A nanobody against a Macrococcus nuclear transport factor 2 family protein

The starting design was a 123-residue nanobody, modelled against a nuclear transport factor 2 family protein from Macrococcus, with CDR2 along a helix and CDR3 reaching across to neighbouring strands. All structures and outcomes here were computed, and none was measured.

Target sequence: MAYINFIMGWKNQDLQVLKEICDPGLKVFFVDSDNQQIEYDYHQFINLLDIRFQNVQDWQFDIINRYNRYDEELILSNVTRENSQQELIEPLAFCIFTFKKSKEPKLIRMYMETKLNQQKY

Starting nanobody: QVQLVETGGGLVQAGGSLRLSCVASGGTISGYALGWFRQAPGKERDFVAGISASGRYTYYQDSVKGRFTISRDNAKNTVYLQMNSLKPEDTAVYYCKAELFDEDSFRRLGEVWGRGTLVTVSS

Backbone model:
């Protein structure tokens, strides 16, 4: 299943696998702590992952649910991340990974809400 | 803050070659994704080529694939654009761009542009 290969590629920090699963038309959206939605294209996302994967990270994915829409499959997941110093960098994010159904499914959209369930200061 | 200066532009005949350099100062480029853009008279600034922070990922506008090569030398704090088989439509001011992404978030920390170098390709 495409989402399993994608998650394993991410957990293994295997940029080559992720480059192959991501559609060149990919759009990545995320909301940061300032409630601003930021959009990246395929190249910006690969550049971000190139930087992020230069250090070993512990990524955890907890699949909440799966939905289908037309020729798309949506995978809903909680995500956490610790850096190589065992610091909790992403205590809770929520992601929607959208795959296009085909013989070789590709990731065509990603949405991420970060820093969830944290107290405001 | 990182500052970028492009050099190597000039006048060249169609079919010729030029090598552009973009030298950074005030900081290292080692954490930056780098790219080249160009702006022809009366047109918007267009993407030409990009290279990731590690240098392991390069990508090109379709019109320059096979003719242009981007590379980086972090020890010299420099990114290069080798331009071969130049055409009159390649005439433009070429700009170097650096993008810094936050290591811990999806936030882009900033972007820096050089002042540009003129490339003129005569027919």
């Amino acid at each position: 299943m495409a989402y399993i290969n994608f998650i394993m590629g991410w957990k293994n920090q295997d940029l080559q696998v992720l480059k192959e699963i991501c559609d060149p038309g990919l759009k990545v959206f995320f909301v940061d702590s300032d409630n601003q939605q930021i959009e990246y294209d395929y190249h910006q996302f690969i550049n971000l992952l190139d930087i992020r994967f230069q250090n070993v990270q512990d990524w955890q994915f907890d699949i909440i649910n799966r939905y289908n829409r037309y020729d798309e499959e949506l995978i809903l997941s909680n995500v956490t991340r610790e850096n190589s110093q065992q610091e909790l960098i992403e205590p809770l994010a929520f992601c929607i990974f959208t795959f296009k159904k085909s013989k070789e499914p590709k990731l065509i959209r990603m949405y991420m809400e970060t820093k969830l369930n944290q107290q405001k200061y | 803050q990182v500052q970028l200066v492009e050099t190597g532009g000039g006048l060249v005949q169609a079919g010729g070659s030029l090598r552009l350099s973009c030298v950074a100062s005030g900081g290292t480029i080692s954490g930056y994704a780098l790219g080249w853009f160009r702006q022809a008279p009366g047109k918007e600034r267009d993407f030409v080529a990009g290279i990731s922070a590690s240098g392991r990922y390069t990508y090109y506008q379709d019109s320059v694939k096979g003719r242009f090569t981007i590379s980086r030398d972090n020890a010299k704090n420099t990114v290069y654009l080798q331009m071969n088989s130049l055409k009159p439509e390649d005439t433009a001011v070429y700009y170097c761009k650096a993008e810094l992404f936050d290591e811990d978030s999806f936030r882009r920390l900033g972007e820096v542009w050089g002042r540009g170098t003129l490339v003129t390709v005569s027919s």

Numbering runs sequentially along each chain and follows no antibody scheme. In the binder's CDR2, Ala53, Ser54 and Arg56 gathered around target Asp50, while Tyr57 and Tyr59 flanked target His43. In CDR3, Phe101 and Phe106 lay against largely hydrophobic surfaces, and backbone hydrogen bonds tied the loop to target Tyr40, Arg52 and Arg81. Every substitution was made in the binder, and each trial was compared with the working design, the best one up to that point.

Trial 1 combined S54N/Y57L, and predicted affinity was far lower. The variant could not be placed reliably on the target. Binder Ser54 had hydrogen-bonded to target Asp50, and binder Tyr57 had touched target Lys19, His43 and Ile46, with a hydrogen bond to His43. Either change might have disturbed CDR2.

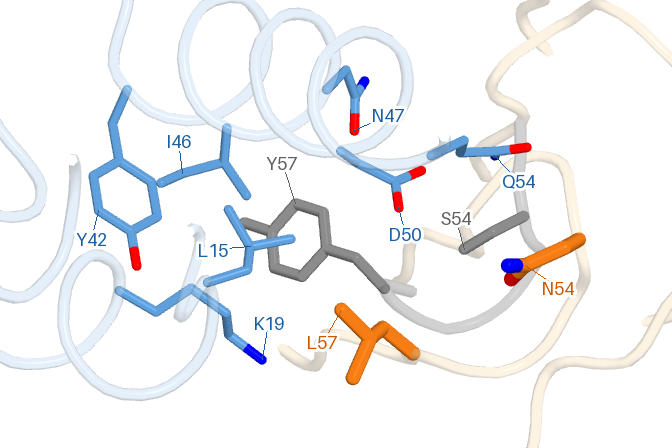
S54N/Y57L near target Lys19, Ile46 and Asp50, with old side chains gray, new ones orange and target residues blue. In every panel, a dashed line is a polar contact in that particular model; some don't hold up in repeat predictions, and the text doesn't count them.

In trial 2, Y57D alone was predicted to weaken binding greatly, and no dependable binding mode emerged. Aspartate lacks the reach and broad surface of tyrosine, and it may have put an unwelcome negative charge near target Asp50.

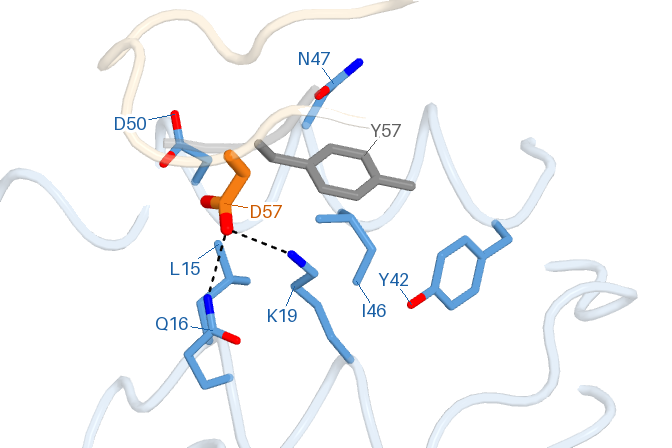
Y57D beside target Lys19, Ile46 and Asp50.

With Y59K/F101Y in trial 3, the modelled interface deteriorated severely, leaving the binder's position uncertain. Binder Tyr59 had touched target His43 and hydrogen-bonded to Asn47, while binder Phe101 had covered target Tyr40, Asn47, Leu48 and Ile51. A flexible, charged lysine may have been a poor replacement for a ring, but the two effects could not be separated.

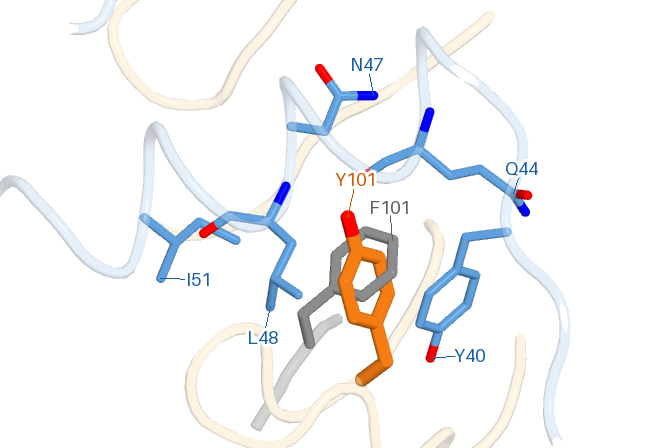
F101Y overlaid on the earlier design's pose, among target Tyr40, Leu48 and Ile51.

Trial 4, Y57Q/F101Y, was expected to reduce affinity. Binder Gln57 touched target Leu15 and hydrogen-bonded to Lys19, giving up the tyrosine's contacts with His43 and Ile46. Binder Tyr101 kept the phenylalanine's partners and added target Gln44. The salt bridge from binder Arg56 to target Asp50 also disappeared, so the cost seemed more likely to lie in CDR2.

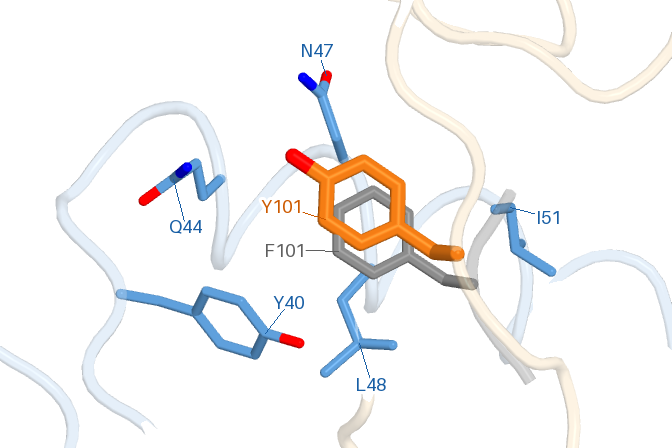
F101Y with target Tyr40, Gln44, Asn47, Leu48 and Ile51.

The single substitution A33F, in trial 5, left predicted affinity much lower. Binder Ala33 in CDR1 had rested against target Asn47, and the variant gave no trustworthy complex. A phenyl ring probably needed more room than the helix allowed.

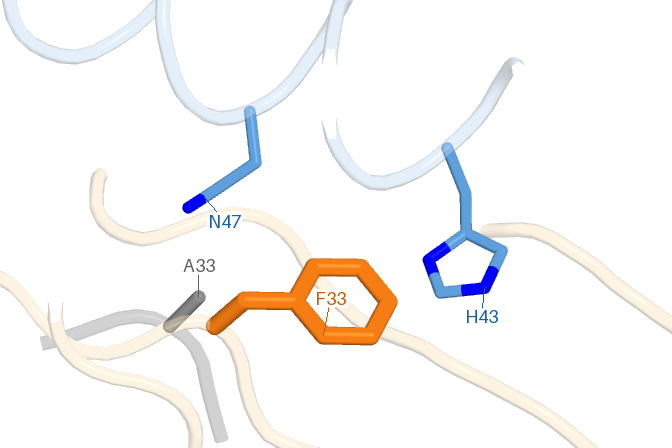
A33F next to target His43 and Asn47.

Trial 6 made S54N by itself, and binding was predicted to weaken sharply. Again the binder had no reliable placement. Its Ser54 had engaged target Asp50 through both backbone and hydroxyl, a compact arrangement that the longer asparagine presumably could not reproduce. This substitution was enough to account for trial 1, leaving the effect of Y57L unknown.

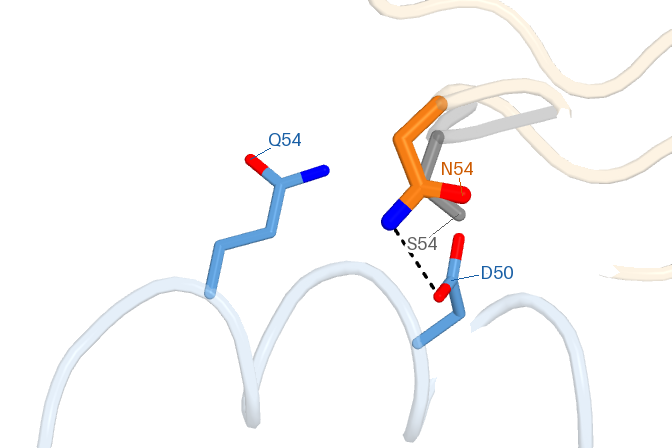
S54N beside target Asp50 and Gln54.

Y59R/F101E followed in trial 7 and was expected to reduce affinity drastically. Two aromatic binder residues became charged, and no convincing complex remained. Glutamate against target Leu48 and Ile51 would pay heavily for shedding water, although the arginine may also have contributed.

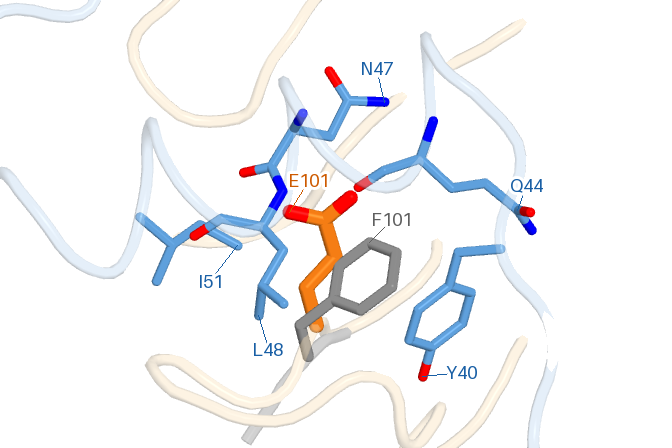
F101E overlaid on the earlier design's pose, near target Tyr40, Leu48 and Ile51.

In trial 8, S52T/F106N was predicted to strengthen binding. Binder Thr52 touched target Asp50 as serine had. Binder Asn106 gave up hydrophobic contact with target Leu48 and Met112, kept its contact with Phe30 and its backbone bond to Tyr40, and gained a hydrogen bond to Arg52. Binder Glu103 and Asp104 made new bonds to target Arg81, and binder Arg108 to target Glu39, though binder Arg56 lost its salt bridge. This richer polar network may have outweighed the lost ring, but neither substitution was tested alone. Both entered the working design.

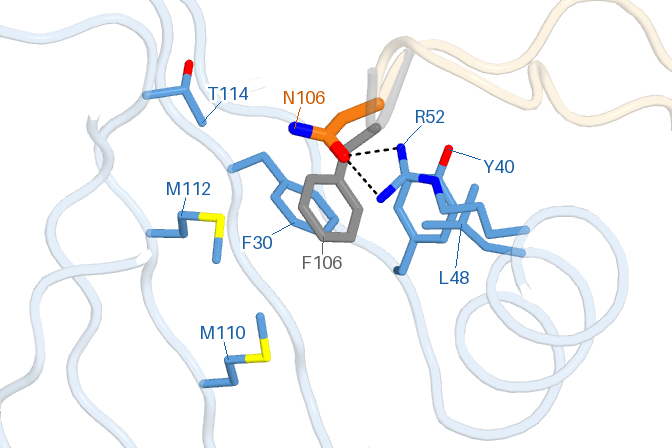
F106N among target Phe30, Tyr40, Leu48, Arg52 and Met112.

Predicted affinity was lower for S54D/Y57V in trial 9. Binder Asp54 replaced the serine's hydrogen bonds with a negative charge close to target Asp50, a likely source of repulsion. Binder Tyr57 had by now shifted onto target Leu15, Gln16 and Lys19, and valine reached only Leu15 and Lys19. New contacts elsewhere, including binder Phe37 with target His43 and binder Thr58 with target Lys19, apparently did not compensate.

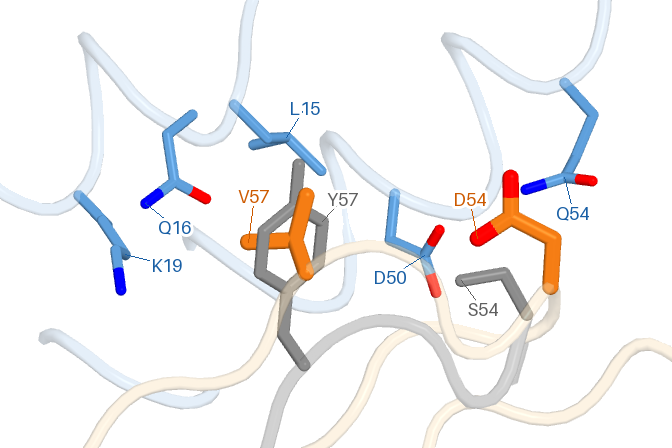
S54D/Y57V with target Leu15, Gln16, Lys19 and Asp50.

Trial 10 introduced G31K/R107Y, and the modelled interface improved. Binder residue 31 only grazed target Ile51, before and after. Binder Tyr107 exchanged the arginine's salt bridges with target Asp32 and Asp34 for a hydrogen bond to Asp32, while staying against Ile38. A ring with a hydroxyl plausibly suited this mixed surface, though the lysine's share was unknown. Binder Tyr59 also reached target Tyr42, and binder Arg108 lost its bond to target Glu39. The pair was carried forward.

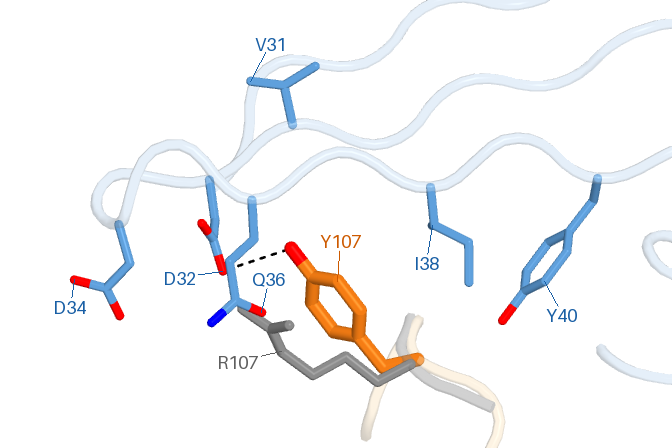
R107Y beside target Asp32, Asp34 and Ile38.

T52R/D104M, in trial 11, was expected to reduce affinity greatly, and the binder's placement became uncertain. Binder Thr52 had sat against target Asp50, where arginine may have been too bulky despite its complementary charge. Methionine also removed the polar side chain of binder Asp104, which had hydrogen-bonded to target Asn83.

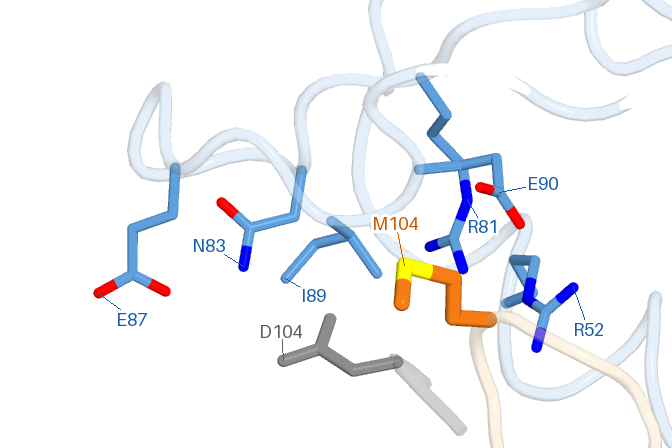
D104M overlaid on the earlier design's pose, near target Arg81, Asn83 and Ile89.

For F101Y/D104N in trial 12, predicted affinity was essentially unchanged. Binder Tyr101 kept target Asn47 and Leu48, and traded Tyr40 and Gln44 for Ile51. Binder Asn104 preserved the contacts with target Arg81, Asn83 and Ile89 while removing a negative charge near Glu87. Both changes seemed tolerable, though opposing effects could have cancelled, and neither was kept.

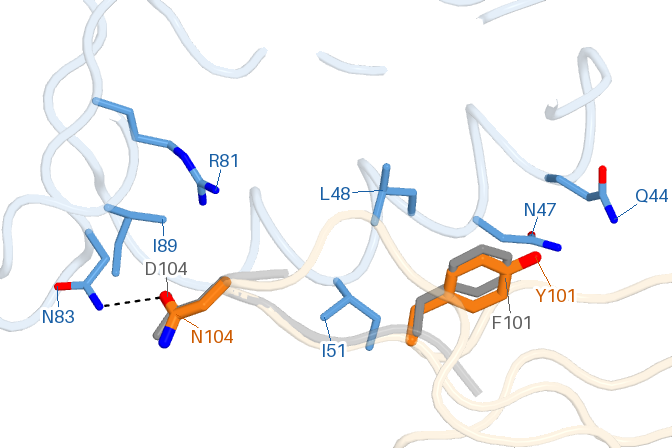
F101Y/D104N with target Asn47, Leu48, Ile51, Arg81 and Asn83.

Trial 13 paired A33H/S54N, and the modelled interface deteriorated badly. Binder His33 added a hydrogen bond to the backbone of target Asn47 and a contact with Ile51. However, binder Asn54 merely brushed target Asp50, and binder Ala53 lost its hold on both Asp50 and Ile51. Together with trial 6, this suggested that the bonds around Asp50 were hard to replace.

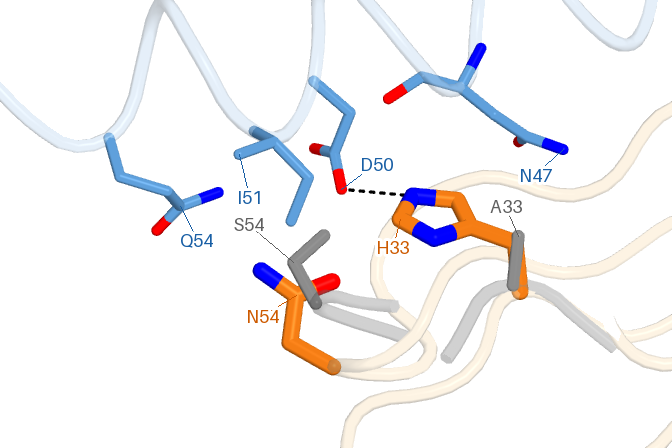
A33H/S54N near target Asn47, Asp50, Ile51 and Gln54.

Binding was predicted to weaken greatly with Y57R/S105I in trial 14, which yielded no credible arrangement of the two proteins. Arginine may have brought positive charge too near target Lys19. Bulky, branched isoleucine could also have disturbed the backbone bond from binder Ser105 to target Arg52.

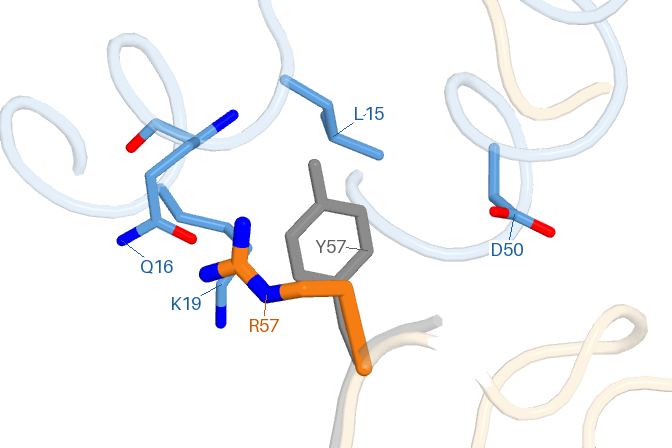
Y57R overlaid on the earlier design's pose, beside target Leu15, Gln16 and Lys19.

In trial 15, D104A/R108K was expected to reduce affinity. Binder Lys108 retained the arginine's contacts with target Tyr40. Binder Ala104 kept the backbone bond to target Arg81 but lost Asn83 and Ile89. Since asparagine had preserved those contacts without an evident penalty, the shortened side chain at 104 was the likelier cause.

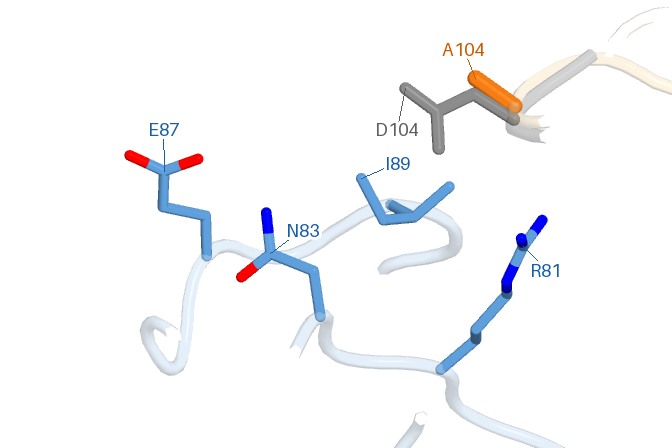
D104A with target Arg81, Asn83, Glu87 and Ile89.

Trial 16 made Y59I alone, and predicted affinity was higher. Binder Ile59 touched target Tyr42, His43 and Ile46, just as the tyrosine had. The gains were nearby: binder framework residue Phe37 met target His43, and the backbone of binder Thr58 hydrogen-bonded to target Lys19. The smaller hydrophobic side chain may have let this face settle closer, and it joined the working design.

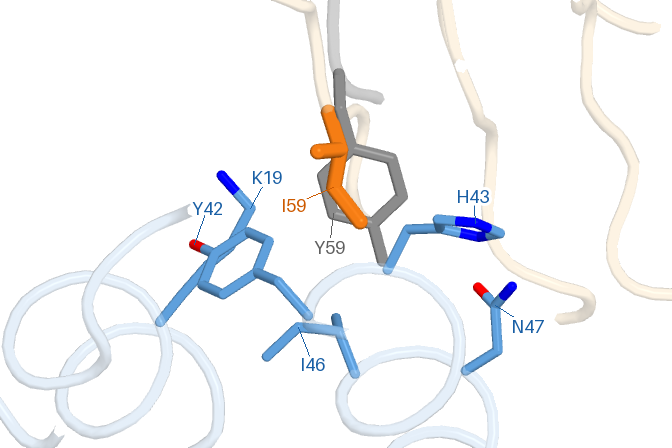
Y59I among target Lys19, Tyr42, His43 and Ile46.

Y107W, in trial 17, left the modelled interface about as good as before. Binder Trp107 lost the hydrogen bond to target Asp32 and spread over Gln36, Gln37 and Ile38, while binder Glu103 lost a backbone bond to target Arg52. The extra surface perhaps balanced those losses, and tyrosine stayed.

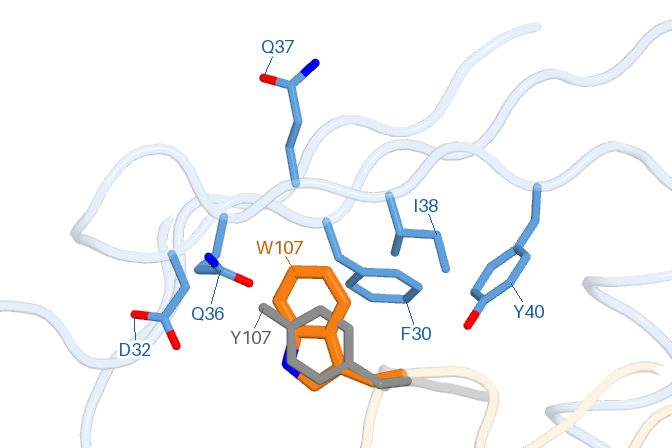
Y107W beside target Asp32, Gln36, Gln37 and Ile38.

With I59Y/E103P in trial 18, predicted affinity was far lower. Restoring binder Tyr59 came with the loss of the Phe37 and Thr58 contacts gained in trial 16. Binder Pro103 kept backbone bonds to target Arg52 and Arg81 but lost the glutamate's hydrogen bond to Asn55. It also touched target Ile51, which binder Phe101 no longer reached. The reversion probably explained part of the drop, and proline may have added strain.

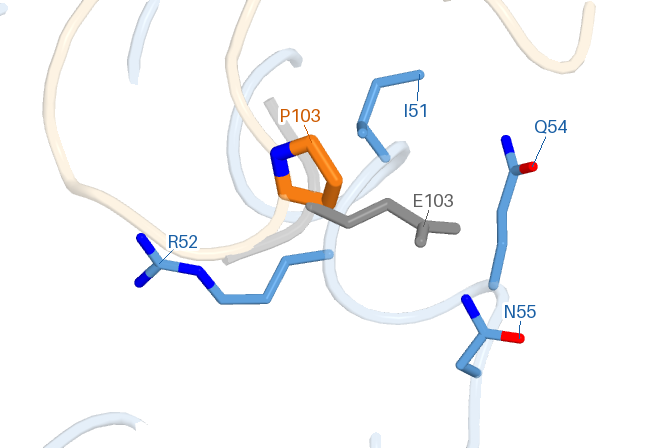
E103P near target Ile51, Arg52 and Asn55.

The best design overall came from trial 16 and carried G31K/S52T/Y59I/F106N/R107Y. Its modelled interface was confidently placed, and its predicted affinity was far higher than that of the starting design.

Final nanobody: QVQLVETGGGLVQAGGSLRLSCVASGGTISKYALGWFRQAPGKERDFVAGITASGRYTIYQDSVKGRFTISRDNAKNTVYLQMNSLKPEDTAVYYCKAELFDEDSNYRLGEVWGRGTLVTVSS

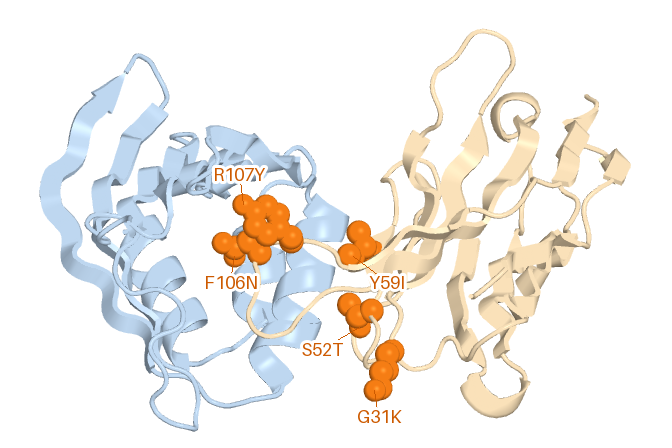
The whole final complex, with the target pale blue, the binder pale orange and side chains that differ from the start as orange spheres.

Along the target's helices, the predictions favored small binder residues: Ala33 against target Asn47, and Thr52, Ala53 and Ser54 around target Asp50. They favored tyrosine at binder 57 over target Leu15, Gln16 and Lys19, isoleucine at 59 against target Tyr42, His43 and Ile46, and an aromatic ring at 101 over target Leu48 and Ile51.

In CDR3, they favored backbone bonds to target Tyr40, Arg52 and Arg81, supported by Glu103, aspartate or asparagine at 104, Ser105 and Asn106, with tyrosine or tryptophan at 107 against target Ile38. The clearest things to avoid were phenylalanine at binder 33, asparagine at 54 and aspartate at 57, each predicted to be very costly alone. On the less certain evidence of paired substitutions, the predictions also disfavored arginine at 52, aspartate at 54, charge at 59 or 101, proline at 103, and nonpolar side chains at 104 or 105.